Scientist: The target is a winged helix-turn-helix domain-containing protein from Chlamydiota: MQLKANFLTRNQKDILKARHRHERDKRLCDRITSILLLDEGWTYPQVAHALLLDDDTIRRYYKTYLEDGKEALLHLNYTGKACRLNQSQLEQLKT

The starting antibody Fv, numbered sequentially along each chain, is: VH: QITLKESGPTLVKPTQTLTLTCTFSGFSLSKYGVRVSWIRQPPGKALEWLASIAGDVPNYYNPSLKSRLTVTKDTSKNQVVLTMTNMDPVDTATYYCAREHAMTLDYWGQGTLVTVSS VL: DIQMTQSPSSLSTSVGDRVTITCRASQDTGKDLAWYQQKPGKAPKLLIYDATKLQSGVASRFSGSGSGTDFTFTISSLQPEDVATYFCQQDIAQPYTFGQGTKLEIK

Backbone model:
Amino acid sequence: MQLKANFLTRNQKDILKARHRHERDKRLCDRITSILLLDEGWTYPQVAHALLLDDDTIRRYYKTYLEDGKEALLHLNYTGKACRLNQSQLEQLKT
Amino acid sequence: QITLKESGPTLVKPTQTLTLTCTFSGFSLSKYGVRVSWIRQPPGKALEWLASIAGDVPNYYNPSLKSRLTVTKDTSKNQVVLTMTNMDPVDTATYYCAREHAMTLDYWGQGTLVTVSS
Amino acid sequence: DIQMTQSPSSLSTSVGDRVTITCRASQDTGKDLAWYQQKPGKAPKLLIYDATKLQSGVASRFSGSGSGTDFTFTISSLQPEDVATYFCQQDIAQPYTFGQGTKLEIK
């Protein structure tokens, strides 16, 4: 059962692999890896398990890529921190 | 605006090959996550997905029908063509083409009824 | 194949009533589920995608909920123009499969 396989062109795969090769942010690498593994036919749970993420996160990455492409995926809710704190809570920590 | 329209024969004899054309406008098959899908609906029954085609990626086919189905495209004419071999009376249905974007069938053609009978 | 089972198969109710239709998948679909409206002699129209998200241009009285295997479609206040057949579709796996539909009528 492989609905999400083979949705990347060869050129799109090459672009993603090149970006992954030189990207240093683990979270951005995980996003790229998610798309590449889904293209190989991995399921959301399989990708989530491999990358220590949750299924909904993998689903969101996939849908963002399909709708708006690589740059949208890489900028999706990206702050440079993996944090549950809202902006007010972050300001309190800085003081 | 996004539109799709099915064209082709409305009557086919058993064992013959059905060829349907989907002519679309307002979008490109080269865009991320965009496909054209073929779906059929026998009278009074559930919809059945047949196949999907996109730009430079492999086509998808319903496994139960894969041996009988071929989809091709002509991007210069904004057309997708479905071919279904060895037609049988149980294949009588309304055949739709639809745009698939991010796996969702968001725009549909009006459909064409194909009757298979002697 | 993932089998989609809808309930009820038909429903007759009054303008202004709340309508609830359910869809059960034979396997976990996550949130990869859509709801369609089909009026007699017409093509289906997408109403809800990703289980809960309203398609652009669709009235806010339509909503969807659920995840995994159990999903619900709701019309908060039935209008005369809502007479149609409604069906769910999973898009997590090939082949895409559809529910058999729920025919909605006005008393």
């Amino acid at each position: 059962m492989q609905l999400k396989a083979n949705f990347l062109t060869r050129n799109q795969k090459d672009i993603l692999k090149a970006r992954h090769r030189h990207e240093r942010d683990k979270r951005l690498c995980d996003r790229i890896t998610s798309i590449l593994l889904l293209d190989e036919g991995w399921t959301y749970p399989q990708v989530a398990h491999a990358l220590l993420l949750d299924d909904d996160t993998i689903r969101r990455y996939y849908k963002t890529y399909l709708e708006d492409g690589k740059e949208a995926l890489l900028h999706l809710n990206y702050t440079g921190k993996a944090c549950r704190l809202n902006q007010s809570q972050l300001e309190q920590l800085k003081t | 605006q996004i539109t799709l329209k099915e064209s082709g024969p409305t009557l086919v004899k058993p064992t013959q090959t059905l060829t349907l054309t989907c002519t679309f406008s307002g979008f490109s098959l080269s865009k991320y996550g965009v496909r054209v899908s073929w779906i059929r609906q026998p009278p009074g029954k559930a919809l059945e997905w047949l196949a999907s085609i996109a730009g430079d990626v492999p086509n998808y086919y319903n496994p139960s029908l894969k041996s009988r189905l071929t989809v091709t495209k002509d991007t210069s004419k904004n057309q997708v063509v479905l071919t279904m071999t060895n037609m049988d009376p149980v294949d009588t249905a309304t055949y739709y083409c639809a745009r698939e974007h991010a796996m969702t069938l968001d725009y549909w053609g009006q459909g064409t009824l194909v009757t298979v009978s002697s | 194949d993932i089998q989609m089972t809808q309930s009820p198969s038909s429903l007759s109710t009054s303008v202004g009533d709340r309508v609830t239709i359910t869809c059960r998948a034979s396997q976990d679909t996550g949130k990869d589920l859509a709801w369609y409206q089909q009026k007699p002699g017409k093509a289906p129209k997408l109403l809800i995608y990703d289980a809960t998200k309203l398609q652009s241009g669709v009235a806010s009285r339509f909503s969807g909920s659920g995840s995994g295997t159990d999903f619900t479609f709701t019309i908060s206040s039935l209008q005369p123009e809502d007479v149609a057949t409604y069906f769910c579709q999973q898009d997590i796996a090939q082949p895409y499969t559809f529910g058999q539909g729920t025919k909605l009528e006005i008393k």

Colleague: Every structure and every effect on binding here comes from computation, with nothing measured experimentally.

Scientist: The first mutant has histidine in place of heavy Asp56, which rests against target Thr9. What happens?

Colleague: Predicted affinity falls. The mutant cannot be placed reliably on the target, so I can only suggest that the larger ring fits less well beside Thr9.

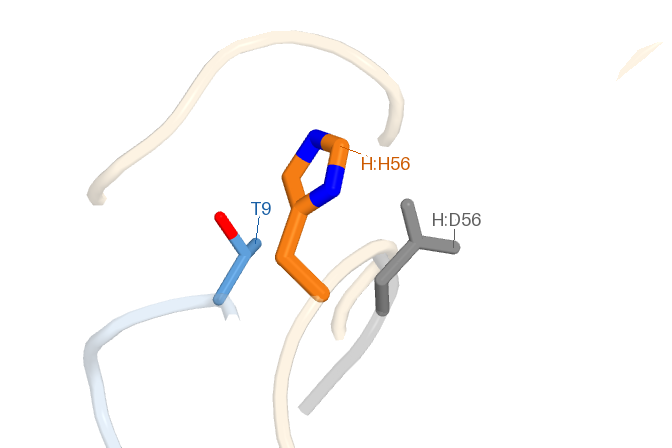
Histidine (orange) in place of heavy Asp56 (gray) near target Thr9 (blue), with the mutant overlaid on the baseline pose. Each close-up shows one of several predicted models, with close polar atoms joined by dashes; some don't hold up in repeat predictions, and the text doesn't count them.

Scientist: Heavy Val57 lies against the target loop at Phe7, Leu8 and Thr9. What about tyrosine in its place?

Colleague: That is predicted to weaken binding. Its contacts are uncertain, but a spot that suits a compact valine may lack room for an aromatic ring.

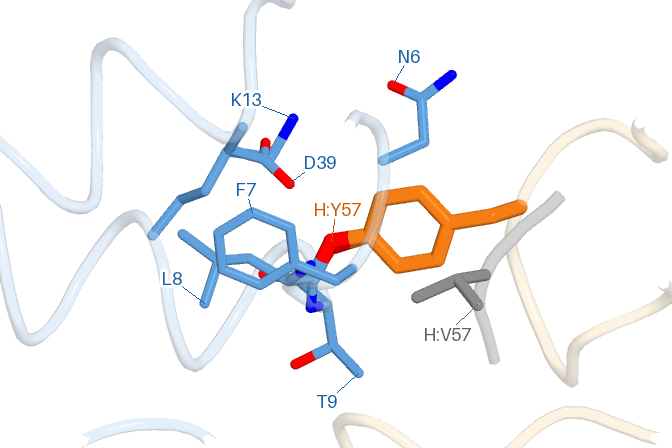
Tyrosine in place of heavy Val57, with target Phe7, Leu8 and Thr9.

Scientist: And serine in place of light Lys31? The lysine lies along target Arg59 and hydrogen-bonds to it through its own backbone.

Colleague: Predicted affinity is lower, with no dependable structure. Serine could offer the same backbone bond, so the loss may lie in the packing that lysine's long side chain supplies.

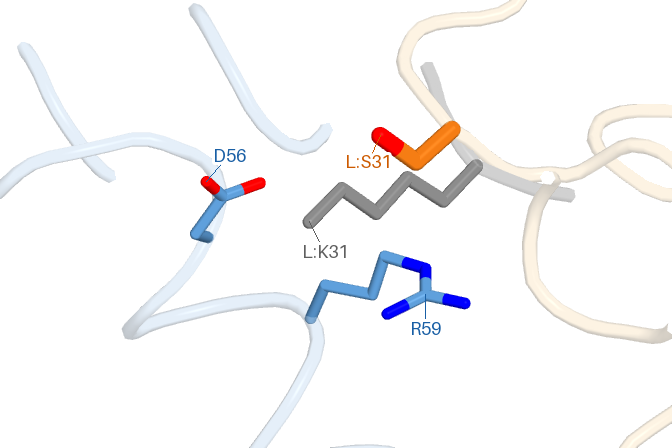
Serine in place of light Lys31, with target Asp56 and Arg59.

Scientist: Light Asp50 sits against target Arg59 and forms salt bridges with it and target Lys63. How does serine do in its place?

Colleague: It is predicted to be damaging. The geometry is unresolved, but a neutral serine cannot form salt bridges, which is the likely cost.

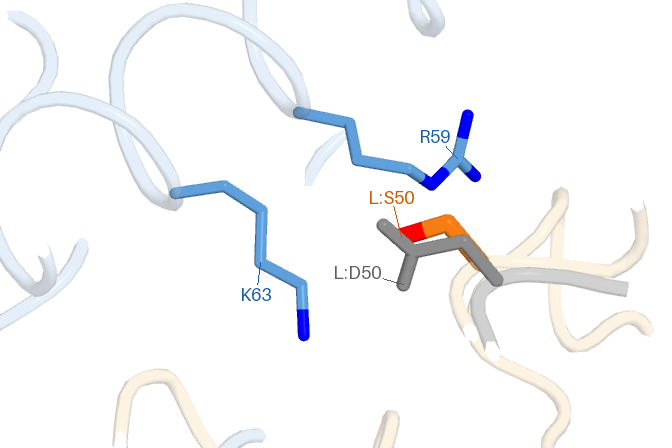
Serine in place of light Asp50, with target Arg59 and Lys63.

Scientist: What about tyrosine in place of light Lys31, again at the contact with target Arg59?

Colleague: Predicted affinity falls, and the ring's position is unclear. Since both a small and an aromatic replacement do worse, lysine's long, flexible shape may be what fits here.

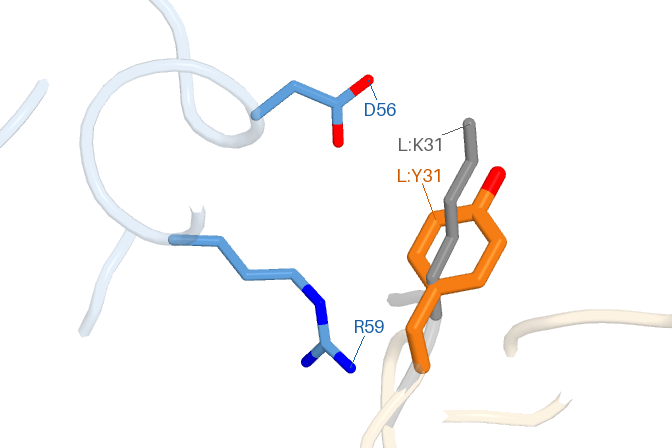
Tyrosine in place of light Lys31, with target Asp56 and Arg59.

Scientist: Heavy Ala102 touches target Leu66 and Glu67, and its backbone hydrogen-bonds to target Lys63. Suppose aspartate takes its place?

Colleague: The mutation is predicted to weaken binding. No trustworthy pose emerges, though a carboxylate would plausibly be unwelcome between a hydrophobic leucine and a negatively charged glutamate.

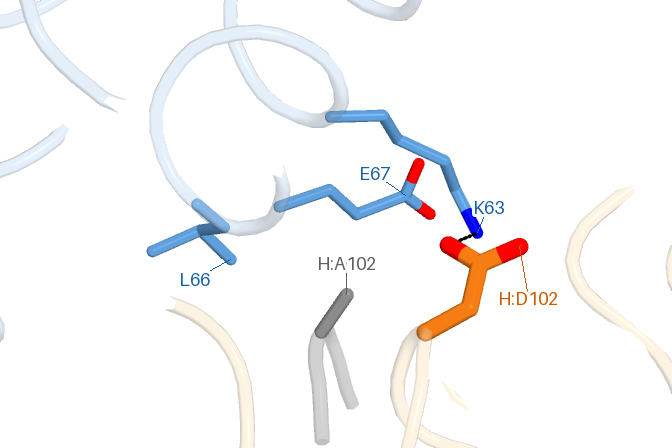
Aspartate in place of heavy Ala102, with target Lys63, Leu66 and Glu67.

Scientist: Next is glutamate in place of light Ile92, whose backbone hydrogen-bonds to target Lys4.

Colleague: Predicted affinity is lower, so the starting design remains the baseline. An acid near a lysine might look attractive, but proximity does not guarantee a salt bridge. Without a reliable structure, the cause stays open.

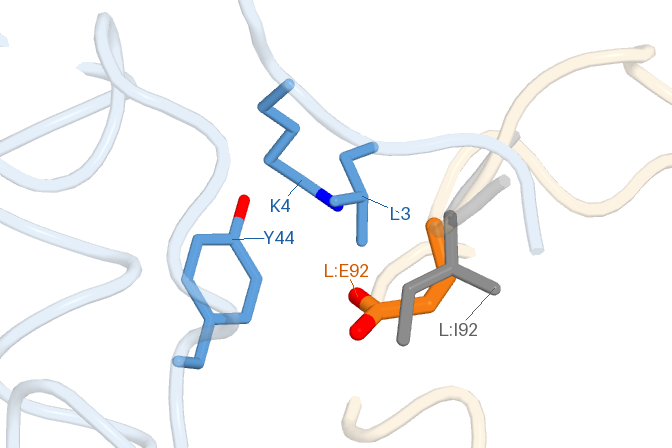
Glutamate in place of light Ile92, with target Leu3, Lys4 and Tyr44.

Scientist: What does leucine do in place of light Gln94, which contacts target Leu3?

Colleague: It is predicted to strengthen binding, and this mutant becomes the baseline. Leu94 packs against target Gln2 and Lys4 and makes a backbone-to-backbone hydrogen bond with Gln2. The backbone bond to Lys4 passes from light Ile92 to light Asp91, while heavy Asp56 loses touch with target Thr9. Leucine may help the target's N-terminal stretch settle differently against this light-chain loop.

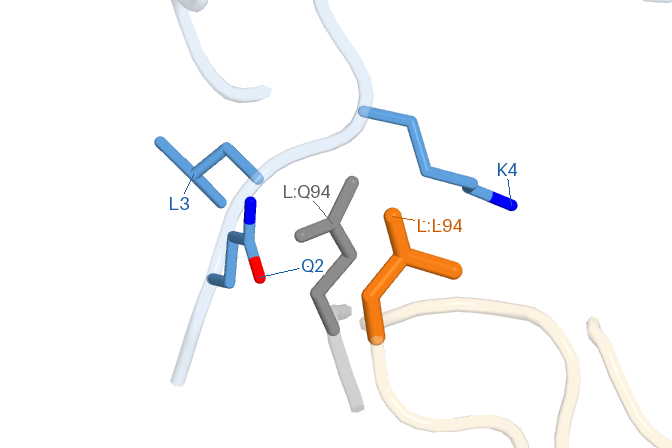
Leucine in place of light Gln94, with target Gln2, Leu3 and Lys4.

Scientist: In this baseline, light Asp32 hydrogen-bonds to target Tyr44, leans on target Arg59, and forms salt bridges with Arg59 and Lys63. What about tryptophan in its place?

Colleague: Predicted affinity falls sharply. I have no firm picture of the new contacts, but the bulky, neutral indole probably disrupts a polar network built around a small acid.

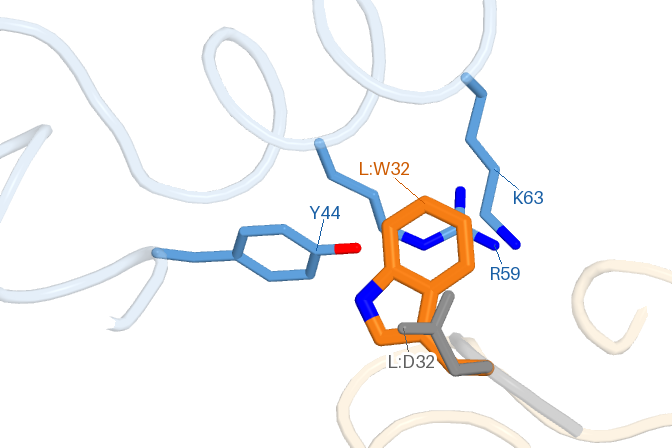
Tryptophan in place of light Asp32, overlaid on the baseline pose, with target Tyr44, Arg59 and Lys63.

Scientist: On the other chain, heavy Tyr32 now rests on target Asp68 and Gly69. How does serine fare in its place?

Colleague: It is predicted to be tolerated, with essentially no change, and the baseline keeps tyrosine. Serine only grazes target Gln12, Tyr65 and Leu66, which suggests that the ring's contacts bring little net benefit.

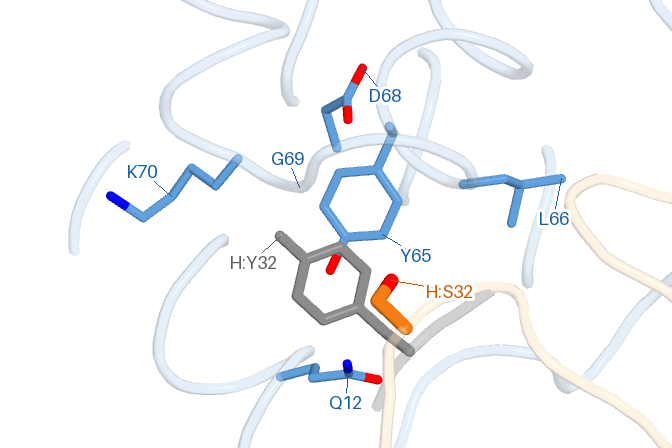
Serine in place of heavy Tyr32, with target Gln12, Tyr65, Leu66, Asp68 and Gly69.

Scientist: And phenylalanine in place of light Tyr96, which lies against target Lys4?

Colleague: Predicted affinity is about the same, and the mutation is not carried forward. Phenylalanine keeps the Lys4 contact, so the hydroxyl appears dispensable.

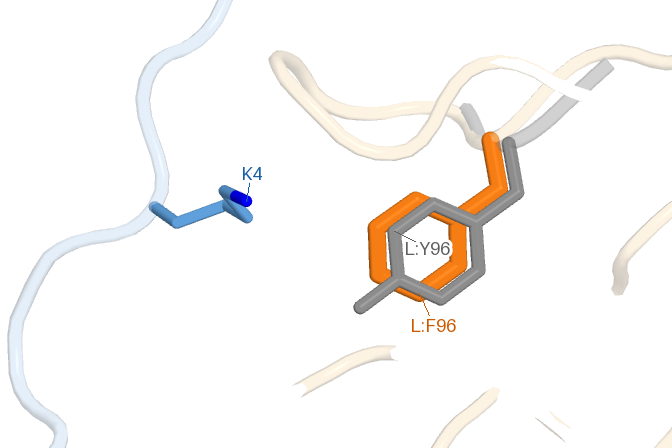
Phenylalanine in place of light Tyr96, with target Lys4.

Scientist: Light Asp91 has its backbone bond to target Lys4 and a salt bridge with target Lys63. What happens with tyrosine in its place?

Colleague: Predicted affinity rises, and Tyr91 joins Leu94 in the baseline's light chain. The backbone bond survives while the salt bridge goes, so the contacts do not explain the gain. Perhaps this acid is costly to bury, with light Asp50 already pairing with Lys63.

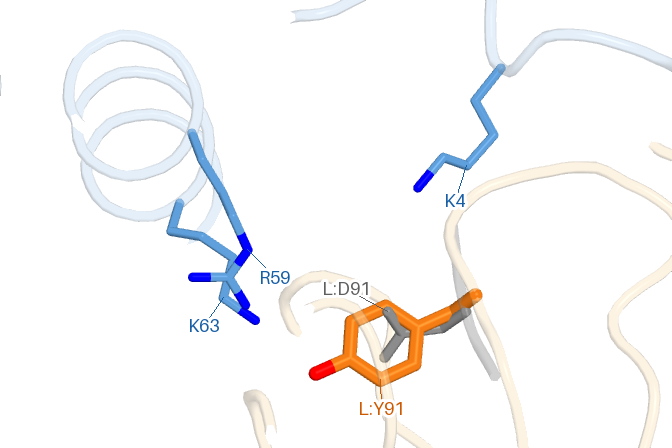
Tyrosine in place of light Asp91, with target Lys4, Arg59 and Lys63.

Scientist: Heavy Tyr32 now touches target Gln12, Tyr65 and Gly69. What about isoleucine in its place?

Colleague: That is predicted to be advantageous, and it enters the baseline. Isoleucine packs against Tyr65 alone. Given that serine makes little difference in the earlier baseline, the benefit probably comes from a snug hydrophobic contact more than from removing the ring.

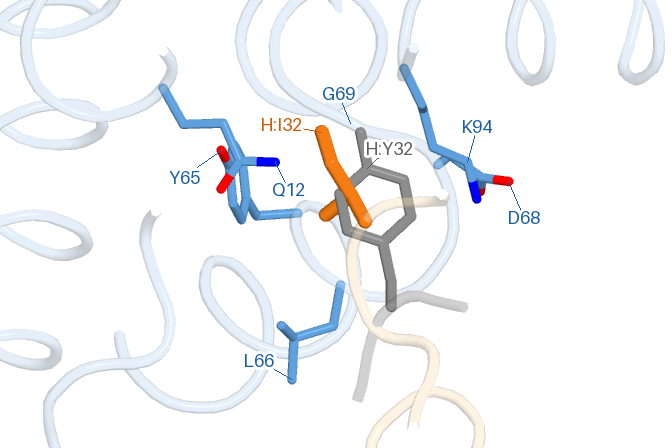
Isoleucine in place of heavy Tyr32, with target Gln12, Tyr65 and Gly69.

Scientist: How about leucine in place of heavy Val57, which still sits on target Phe7, Leu8 and Thr9?

Colleague: Predicted affinity is far lower. Leucine touches the same residues, so the contacts alone give no reason. With tyrosine also unfavorable, I infer that this loop prefers valine's short, beta-branched shape to larger side chains.

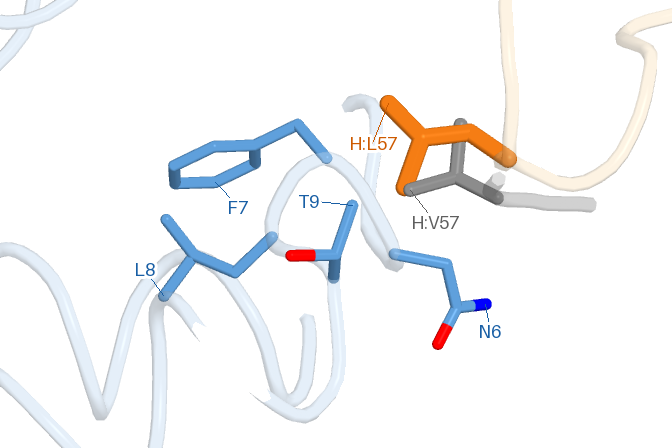
Leucine in place of heavy Val57, with target Asn6, Phe7, Leu8 and Thr9.

Scientist: Heavy Tyr60 presses against target Lys4 and hydrogen-bonds to the backbone of target Ala5. What does alanine do in its place?

Colleague: It is predicted to weaken binding greatly. Alanine makes no persistent contact with the target. Heavy Ala102 also loses its contact with target Glu67, as does light Tyr96 with target Lys4, so Tyr60 may brace the interface well beyond its own position.

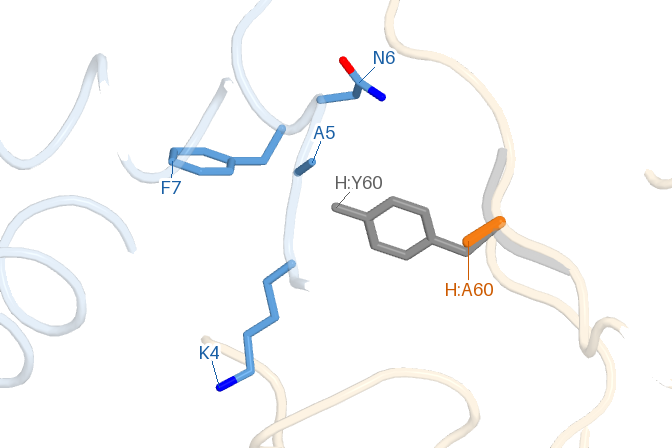
Alanine in place of heavy Tyr60, with target Lys4, Ala5, Asn6 and Phe7.

Scientist: Consider tyrosine in place of light Asp50. The aspartate still lies against target Arg59 and pairs with Arg59 and Lys63, but it is also near the like charge of target Glu67.

Colleague: Predicted affinity falls steeply, and no convincing pose is available. Serine and tyrosine both remove the charge and both do worse, so the salt bridges probably outweigh any repulsion from Glu67. Tyrosine may add crowding too.

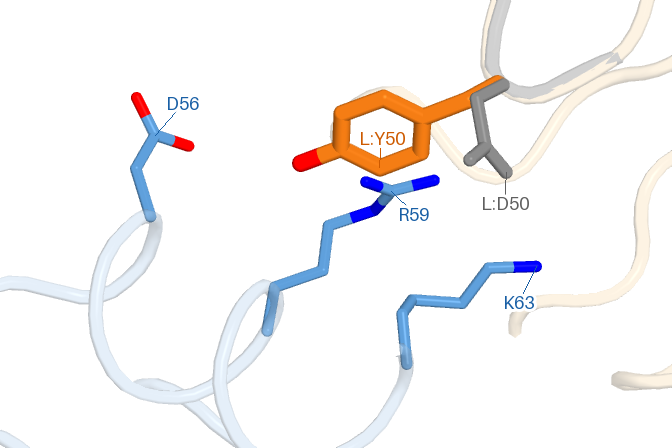
Tyrosine in place of light Asp50, overlaid on the baseline pose, with target Asp56, Arg59 and Lys63.

Scientist: And serine in place of heavy Pro58, which rests on target Asn6?

Colleague: That is predicted to be damaging, so proline stays. Serine scarcely reaches Asn6. The proline ring likely supplies packing and may also hold its loop in shape.

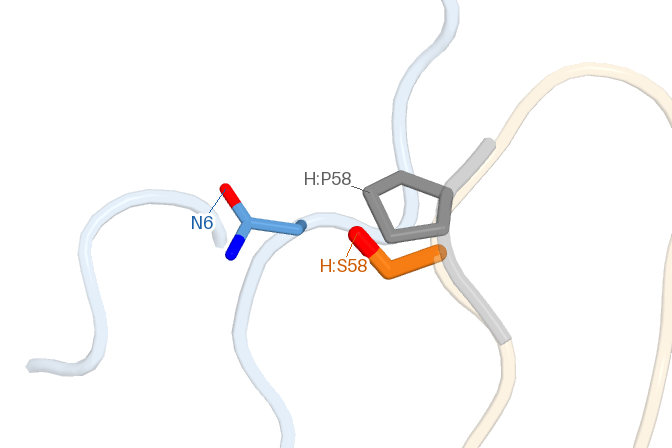
Serine in place of heavy Pro58, with target Asn6.

Scientist: Which design comes out best overall?

Colleague: The one with leucine in place of light Gln94, tyrosine in place of light Asp91 and isoleucine in place of heavy Tyr32. Its predicted affinity is far higher than the starting design's, though confidence in the modelled interface is only moderate. Its sequence is: VH: QITLKESGPTLVKPTQTLTLTCTFSGFSLSKIGVRVSWIRQPPGKALEWLASIAGDVPNYYNPSLKSRLTVTKDTSKNQVVLTMTNMDPVDTATYYCAREHAMTLDYWGQGTLVTVSS VL: DIQMTQSPSSLSTSVGDRVTITCRASQDTGKDLAWYQQKPGKAPKLLIYDATKLQSGVASRFSGSGSGTDFTFTISSLQPEDVATYFCQQYIALPYTFGQGTKLEIK

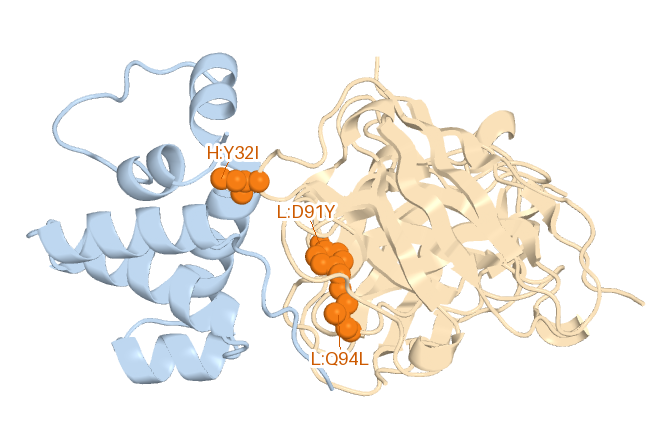
The whole final complex, with the target pale blue, the binder pale orange and the side chains that differ from the start as orange spheres.

Scientist: So what does this target want from a binder?

Colleague: The predictions favor small acids facing the basic patch of target Arg59 and Lys63. Light Asp50 pairs with both, light Asp32 links Arg59 and target Tyr44, and light Lys31 packs alongside. Farther along that helix they favor nonpolar side chains, with heavy Ile32 on target Tyr65 and a small heavy Ala102 by target Leu66. Heavy Met103 also packs there, though no mutant tests it.

Along the target's N-terminal stretch, they favor close packing and backbone hydrogen bonds, with valine, proline and tyrosine at heavy 57, 58 and 60, and tyrosine and leucine at light 91 and 94. Either tyrosine or phenylalanine serves at light 96.

They argue against enlarging heavy Val57, trimming heavy Tyr60, putting histidine at heavy 56, or trading the acids at light 32 and 50 for neutral residues. Nor do they reward negative charge everywhere: at heavy 102, light 91 and light 92, the uncharged side chain is preferred despite a nearby target lysine.